# Tuning a nanobody against ribosomal protein bS20

The target is the bacterial small ribosomal subunit protein bS20.

Target sequence: MANHASALKRHRQSQKRRDRNRAIKSSIRTAIKGAKADIEEGKLAEAKESLRVAERMLAKAASKGVVPKRAARRNVSRLAKKFNSMTKKTKK

Starting nanobody, numbered sequentially along the chain: QLQLVESGGGLVQAGGSMRLSCAASGSVRNRLRGWHRQAPGKQRELVAAIHRPLEVEDDSVKGRFTISRDNTKNTVYLQMNSLKVEDTAVYYCARLRPGKRKGDYWGQGTQVTVSS

Predicted starting complex, target first:
């Protein structure tokens, strides 16, 4: 049987990893939600900035293995399409 | 009311390094913080952003610039290495709330000039 100190260490390390991944996913969710809102409001400059932030955060999370690379690419594509659709209606 | 104060700008030779600081006078807890820059005649562009625990830099400065935050979360830094003349700009720090129009705060900016 594993000694008590070793079991506690493994539990603490596992909990730290879960907490970090949860925080990364929360940051991504916030960035995506913000970009969508800026796009829907038609504020081109703000939407361009928040879209770029979301793209970079998705790429970073994928490189860290927190989200699948395919899922990150899908989210980026959806946001980009939404932004491009908005720019056609409002002109640059 | 939240105020953001940039410091650390100035004149530096190409190839040199410089560190910018952005102190917040109010709560910036778990908020998106960023650095942007605006060169003469150009639009303001994102340089780097941090939202715990993620730090991201724009491709134009990746590998040369690093954004970071102290443990208290009230000050963010931009470490700029291998500076180039094209990095010359006014640098602004920001606390941003994408999707919430009145939640954005910007500093007054600090000039960074890179001489060859």
């Amino acid at each position: 049987m594993a000694n008590h100190a070793s079991a506690l260490k493994r539990h603490r390390q596992s909990q730290k990893r879960r907490d970090r991944n949860r925080a990364i996913k929360s940051s991504i969710r916030t960035a995506i939600k913000g970009a969508k809102a800026d796009i829907e409001e038609g504020k081109l400059a703000e939407a361009k900035e928040s879209l770029r932030v979301a793209e970079r955060m998705l790429a970073k999370a994928a490189s860290k293995g927190v989200v699948p690379k395919r899922a990150a690419r899908r989210n980026v594509s959806r946001l980009a399409k939404k932004f491009n659709s908005m720019t056609k209606k409002t002109k640059k | 009311q939240l105020q953001l104060v940039e410091s650390g700008g100035g004149l530096v030779q190409a190839g040199g390094s410089m560190r910018l600081s952005c102190a917040a006078s109010g709560s910036v807890r778990n908020r998106l913080r960023g650095w942007h820059r605006q060169a003469p005649g150009k639009q303001r562009e994102l340089v780097a952003a941090i939202h715990r625990p993620l730090e991201v830099e724009d491709d134009s400065v990746k590998g040369r610039f690093t954004i970071s935050r102290d443990n208290t979360k009230n000050t963010v830094y931009l470490q700029m290495n291998s500076l180039k003349v094209e990095d010359t700009a006014v640098y602004y720090c920001a606390r941003l709330r994408p999707g919430k129009r009145k939640g954005d705060y910007w500093g007054q900016g600090t000039q960074v000039t890179v001489s060859s």

Every structure here, and every gain, loss or tie in binding, is computed rather than measured.

## The CDR2 and CDR3 loops

Judge the P53Q and P98F variant: does binding to the target drop? No, predicted binding climbs. Binder Pro98 only grazes target Gly34, whereas the larger Phe98 lies against Thr30, Ala31 and Met57, which offer nonpolar surface. Binder position 53 moves from target Ala23 and Ile24 to Arg20. The whole pose shifts too, and neither mutation can take sole credit. Both enter the parent sequence, the best design so far, on which the next step builds.

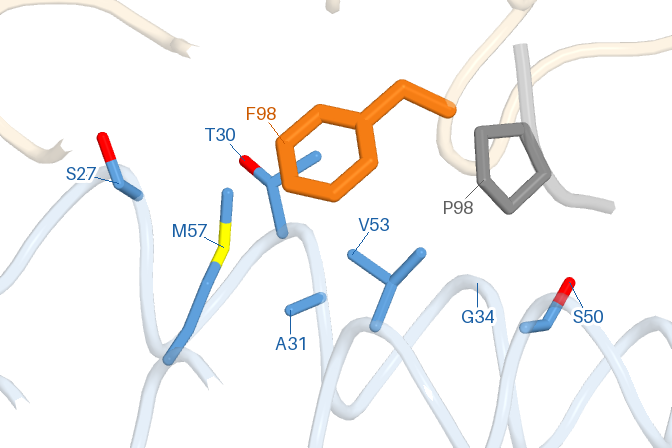
P98F near target Thr30, Ala31 and Met57, with the old side chain in gray, the new one in orange and target residues in blue. In every panel, a dashed line is a polar contact in that particular model; the description keeps to bonds found in a majority of the models.

In which direction does F98T shift affinity? Neither; predicted affinity is about unchanged. The smaller threonine keeps target Thr30 but gives up Ala31 and Met57, while binder Gln43 gains a hydrogen bond to target Lys48. The ring may be dispensable, or new framework contacts may offset its loss. The parent sequence keeps Phe98.

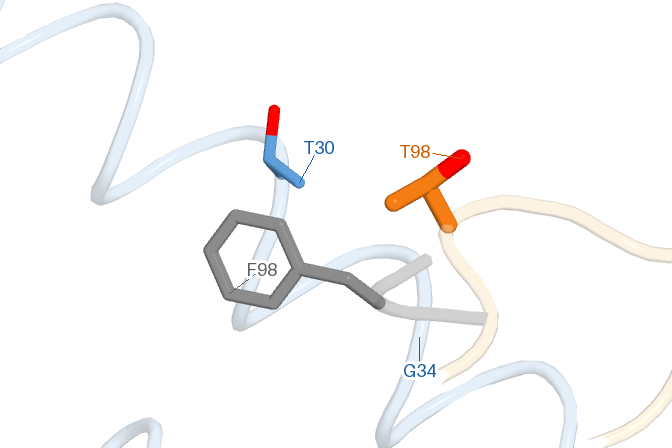
F98T beside target Thr30 and Gly34, with the old binder laid onto the new pose.

## CDR2 around target Ser27 and Met57

After H51A and G99K, how well does this nanobody bind? Less well than before, by prediction. Binder Ala51 touches target Ser27 and Met57 but cannot make histidine's side-chain hydrogen bond to Ser27. Binder Lys99 only brushes target Glu41. The missing bond is a plausible cause, though the mutations are not tested apart. Neither is kept.

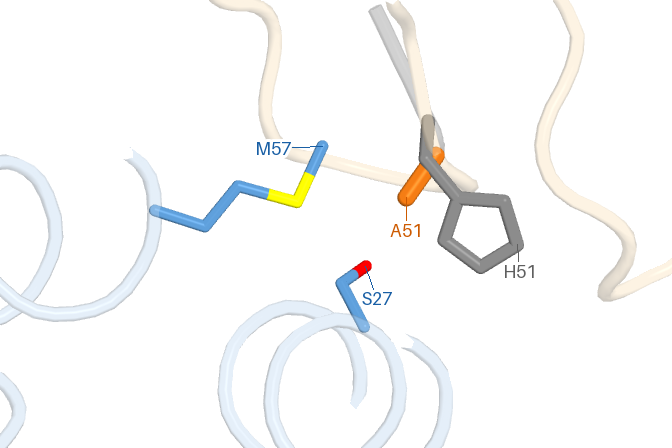
H51A beside target Ser27 and Met57.

Would L54F with E57M make binding worse or better? Far worse, the prediction says. Binder Phe54 keeps leucine's contacts with target Ile24, Met57 and Lys60 and adds Ser27, Ala61 and Lys64. Replacing binder Glu57 with neutral methionine, however, removes a salt bridge to target Lys60. Either the lost charge or an awkward fit of the ring could outweigh the wider contact, and the pair is dropped.

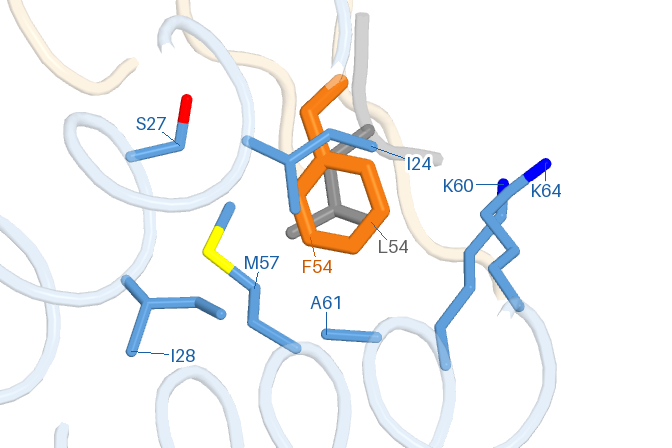
L54F among target Ile24, Ser27, Met57, Lys60, Ala61 and Lys64.

Consider L32M with L54V: does binding drop? Yes, it is predicted to drop steeply. Binder Met32 keeps target Val53 and adds Met57, while the shorter Val54 trades target Lys60 for Ser27. The salt bridge from binder Glu57 to target Lys60 also goes, so a looser hold on that lysine may contribute. The parent sequence stands.

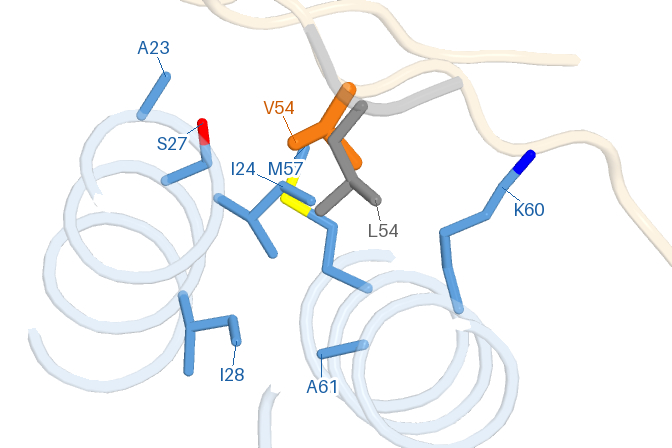
L54V near target Ile24, Ser27, Met57 and Lys60.

Which way do L32I and H51I move affinity? Sharply downward, by prediction. In the parent sequence, Leu32 rests on target Val53 and His51 hydrogen-bonds to target Ser27. Isoleucine branches close to the backbone and has no polar side-chain group, so it could disturb either site. The variant cannot be placed reliably on the target, leaving its contacts unknown, and it is set aside.

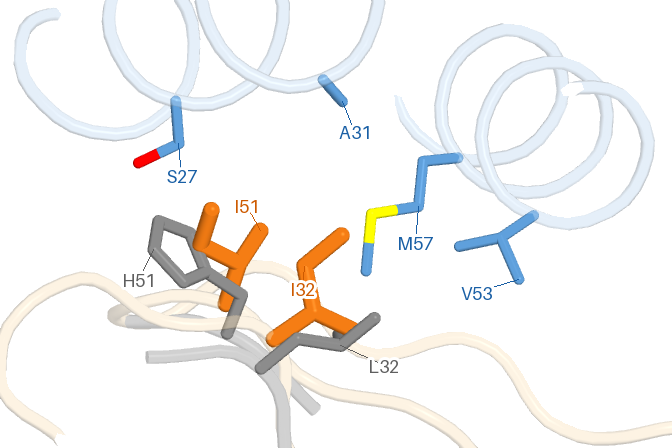
H51I and L32I with target Ser27, Ala31, Val53 and Met57.

## CDR3 near target Glu49

How well does the nanobody bind after L96K and D104N? It is expected to bind better than before. Binder Leu96 hardly reaches target Glu49, but the positively charged Lys96 forms a salt bridge with it. Binder Asp104 has no stable contact, and Asn104 just skims that glutamate. Adding a positive charge and removing a negative one plausibly suits this acidic patch. Both mutations join the parent sequence.

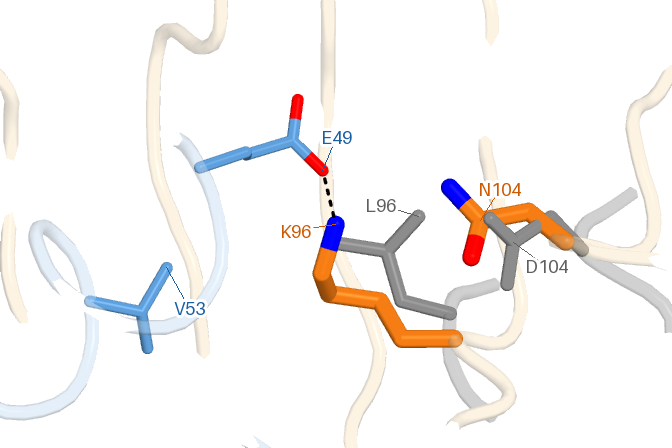
L96K and D104N near target Glu49 and Val53.

## CDR2 positions 49 to 54 and the CDR3 glycines

Would I50F weaken binding or strengthen it? It weakens predicted binding greatly. Binder Ile50 has only marginal contact with target Met57, and the variant yields no trustworthy pose. This position may support the loop's shape in a way that a bulky ring cannot. Ile50 stays.

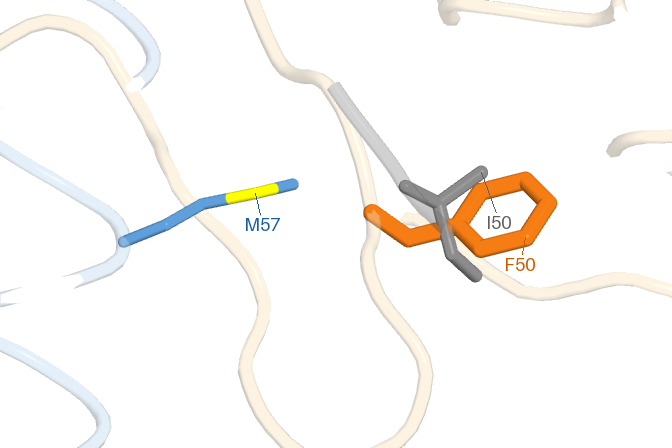
I50F near target Met57, with the variant laid onto the earlier design's pose.

Judge R52P with G99S: does binding fall? Yes, computed binding falls a long way. Binder Arg52 lies against target Ala23 and Ser26 and hydrogen-bonds to Ser26, whereas proline offers only a backbone bond to Ser27. Binder Ser99 loses glycine's backbone hydrogen bonds to target Asp38 and Lys43. This step alone cannot say which loss matters, and the pair is not kept.

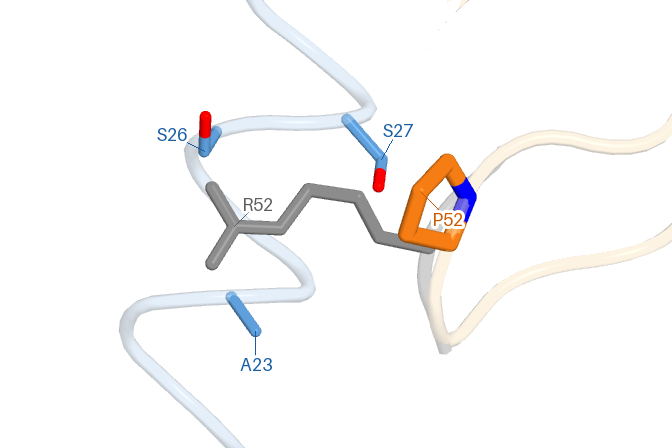
R52P beside target Ala23, Ser26 and Ser27.

In which direction do I50L and G103A shift affinity? Downward, and by a large predicted margin. Binder Ile50 and Gly103 lightly touch target Met57 and Lys43, respectively, and neither replacement holds a steady contact. The pose shifts, and binder Gly99 loses its bond to target Asp38, suggesting an indirect effect through loop shape. The parent sequence is unchanged.

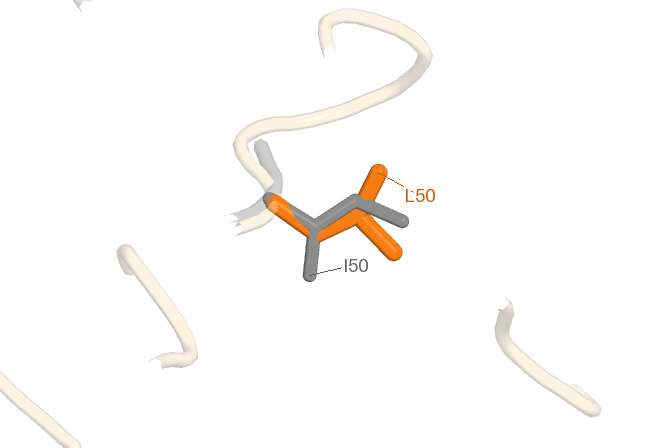
I50L with the old binder laid onto the new pose and no target residue close enough to draw.

After H51L and L54W, how well does the nanobody bind? Far less well, as modelled. Binder Leu51 retains the backbone hydrogen bond to target Ser27 but loses the side-chain one. Bulky Trp54 on the binder gains target Ala61 and gives up Ser27 and Ile28. Both mutations reduce contact with Ser27, which may explain the result, and neither is retained.

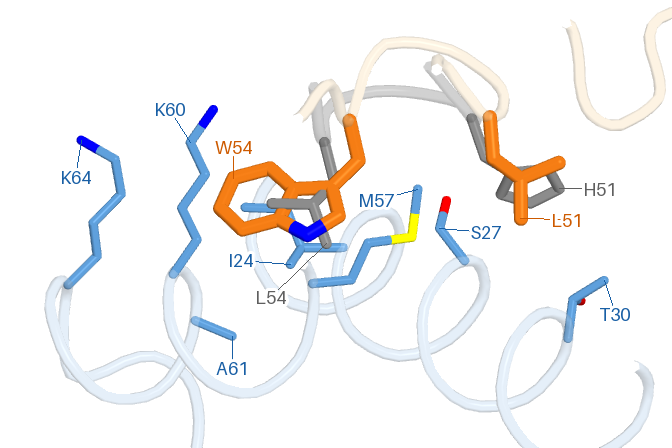
L54W and H51L among target Ile24, Ser27, Thr30, Met57 and Lys60.

Would A49V with I50T make binding worse or better? Worse, according to the prediction. Binder Ala49 sits against target Val53, while the larger valine loses that contact and merely grazes Met57. Polar Thr50 on the binder lacks even isoleucine's faint touch on target Met57. A poorer fit around this hydrophobic surface is a reasonable inference, and the pair is discarded.

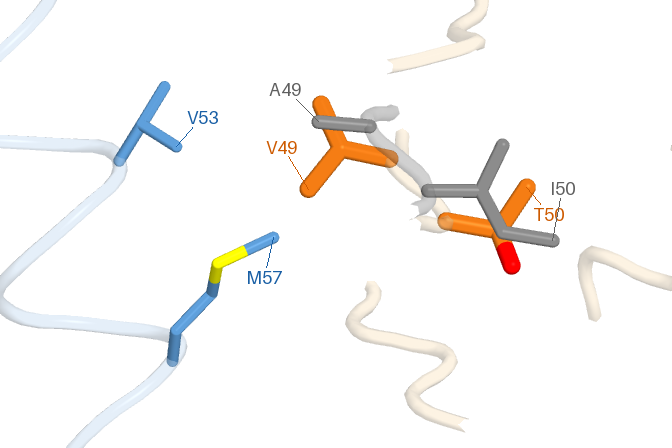
A49V and I50T near target Val53 and Met57.

Take G103A alone: does binding drop? Yes, predicted binding drops, so Gly103 stays. Either residue only skims target Lys43, but the variant loses the links from binder Lys96 to target Glu49 and from binder Gly99 to target Asp38. Glycine may allow a backbone shape that alanine resists. The larger drop alongside I50L suggests that I50L carries its own cost.

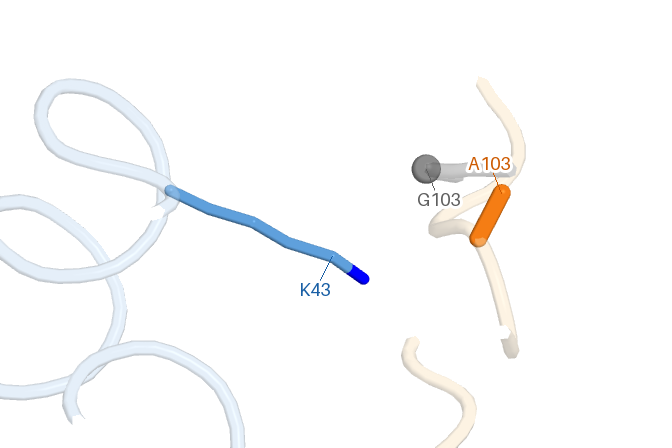
G103A beside target Lys43.

Which way does G99S alone shift affinity? Upward; affinity is predicted to rise. Binder Ser99 gives up the backbone bonds to target Asp38 and Lys43 and only brushes Ala37, so its own contacts do not explain the gain. A rearrangement might: binder Leu32 now meets target Thr30, Ala31 and Val53, although binder Lys96 loses its salt bridge. G99S enters the parent sequence, and R52P becomes the likely cause of their earlier joint decline.

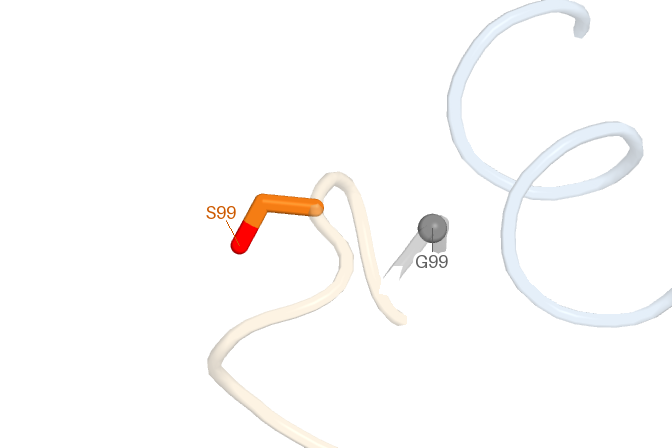
G99S with the old binder laid onto the new pose and no target residue near enough to show.

## Loop edges near target Arg20 and Gly34

How well does the nanobody bind after Q53G and F98V? About as well as before, by prediction. Binder Gln53 scarcely meets target Arg20. Gly53 gains a backbone hydrogen bond to target Ser27 as binder His51 loses its own, perhaps an even trade. At binder position 98, both side chains only graze the target helix around Gly34. The parent sequence is retained.

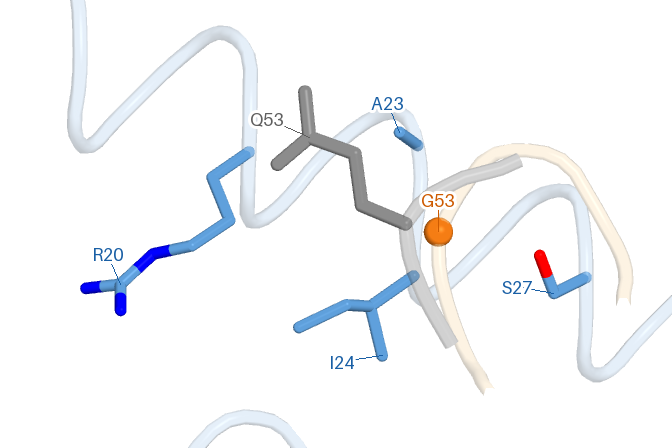
Q53G near target Arg20, Ala23, Ile24 and Ser27.

## CDR2 along target Arg52, Arg56 and Lys60

Would V56E with S99V hurt binding or help it? It is predicted to hurt badly. Binder Val56 nestles against target Arg56, Met57 and Lys60, while binder Ser99 lightly touches target Ala37. Glutamate might seem suited to basic neighbors, but their long hydrocarbon stems and the methionine may prefer a nonpolar partner. With no dependable pose and two mutations at once, that remains conjecture. Neither is kept.

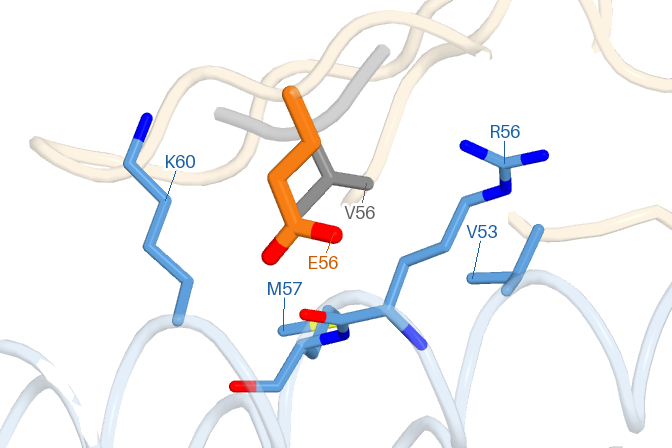
V56E with target Val53, Arg56, Met57 and Lys60.

Judge D58I with S99N: does binding drop? Yes, modelled binding drops heavily. Binder Asp58 forms a salt bridge with target Arg52, whereas uncharged isoleucine only grazes Arg56. Binder Asn99 has no stable contact, and binder Leu32 loses target Thr30 and Ala31. The broken charge pair probably contributes, though it is not isolated. The parent sequence stands.

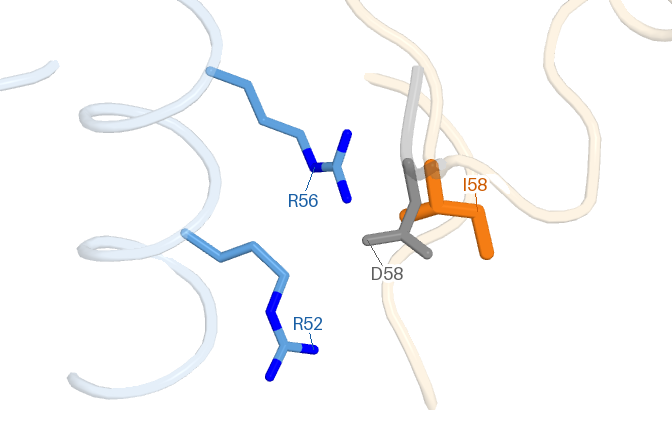
D58I near target Arg52 and Arg56.

## What bS20 wants from a binder

The best design carries P53Q, L96K, P98F, G99S and D104N. It is predicted to bind far better than the start, with a confidently modelled interface.

Its sequence: QLQLVESGGGLVQAGGSMRLSCAASGSVRNRLRGWHRQAPGKQRELVAAIHRQLEVEDDSVKGRFTISRDNTKNTVYLQMNSLKVEDTAVYYCARKRFSKRKGNYWGQGTQVTVSS

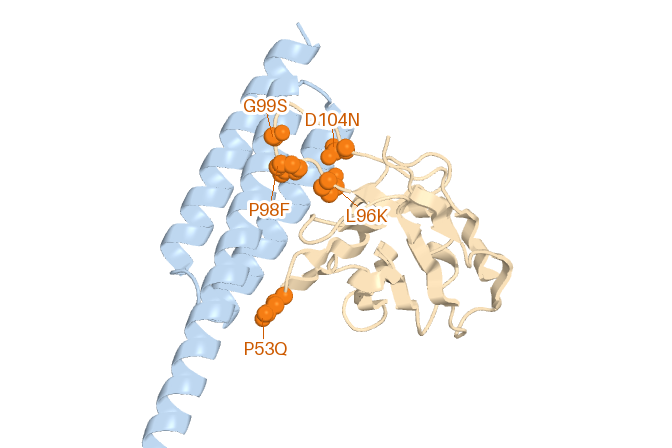
The whole complex, with the target in pale blue, the binder in pale orange and side chains that differ from the start as orange spheres.

The predictions favor small to medium nonpolar side chains around target Val53 and Met57, supplied by binder Leu32, Ala49, Leu54 and Val56. Beside these they favor a hydrogen-bonding His51 facing target Ser27, and the binder's Arg52 against target Ala23 and Ser26. Most of these preferences are inferred from paired mutations.

The favored charges mirror the target's. Binder Asp58 and Asp59 meet the basic patch at target Arg52 and Arg56, while binder Arg44, Arg97 and Lys100 pair with the acidic residues from target Asp38 to Glu49. Binder Lys96 and Asn104 are favored as a pair, and in the best design Lys96 hydrogen-bonds to target Ser50 and Asn104 to target Asp38 and Glu46.

Binder positions 53 and 98 appear tolerant, and serine is the preferred residue tried at 99. The predictions argue against aromatic bulk at binder position 54, proline at 52, charge at 56, and nonpolar replacements at 51, 57 or 58. They also favor leaving binder Ile50 and Gly103 alone, even though these residues make little contact with the target.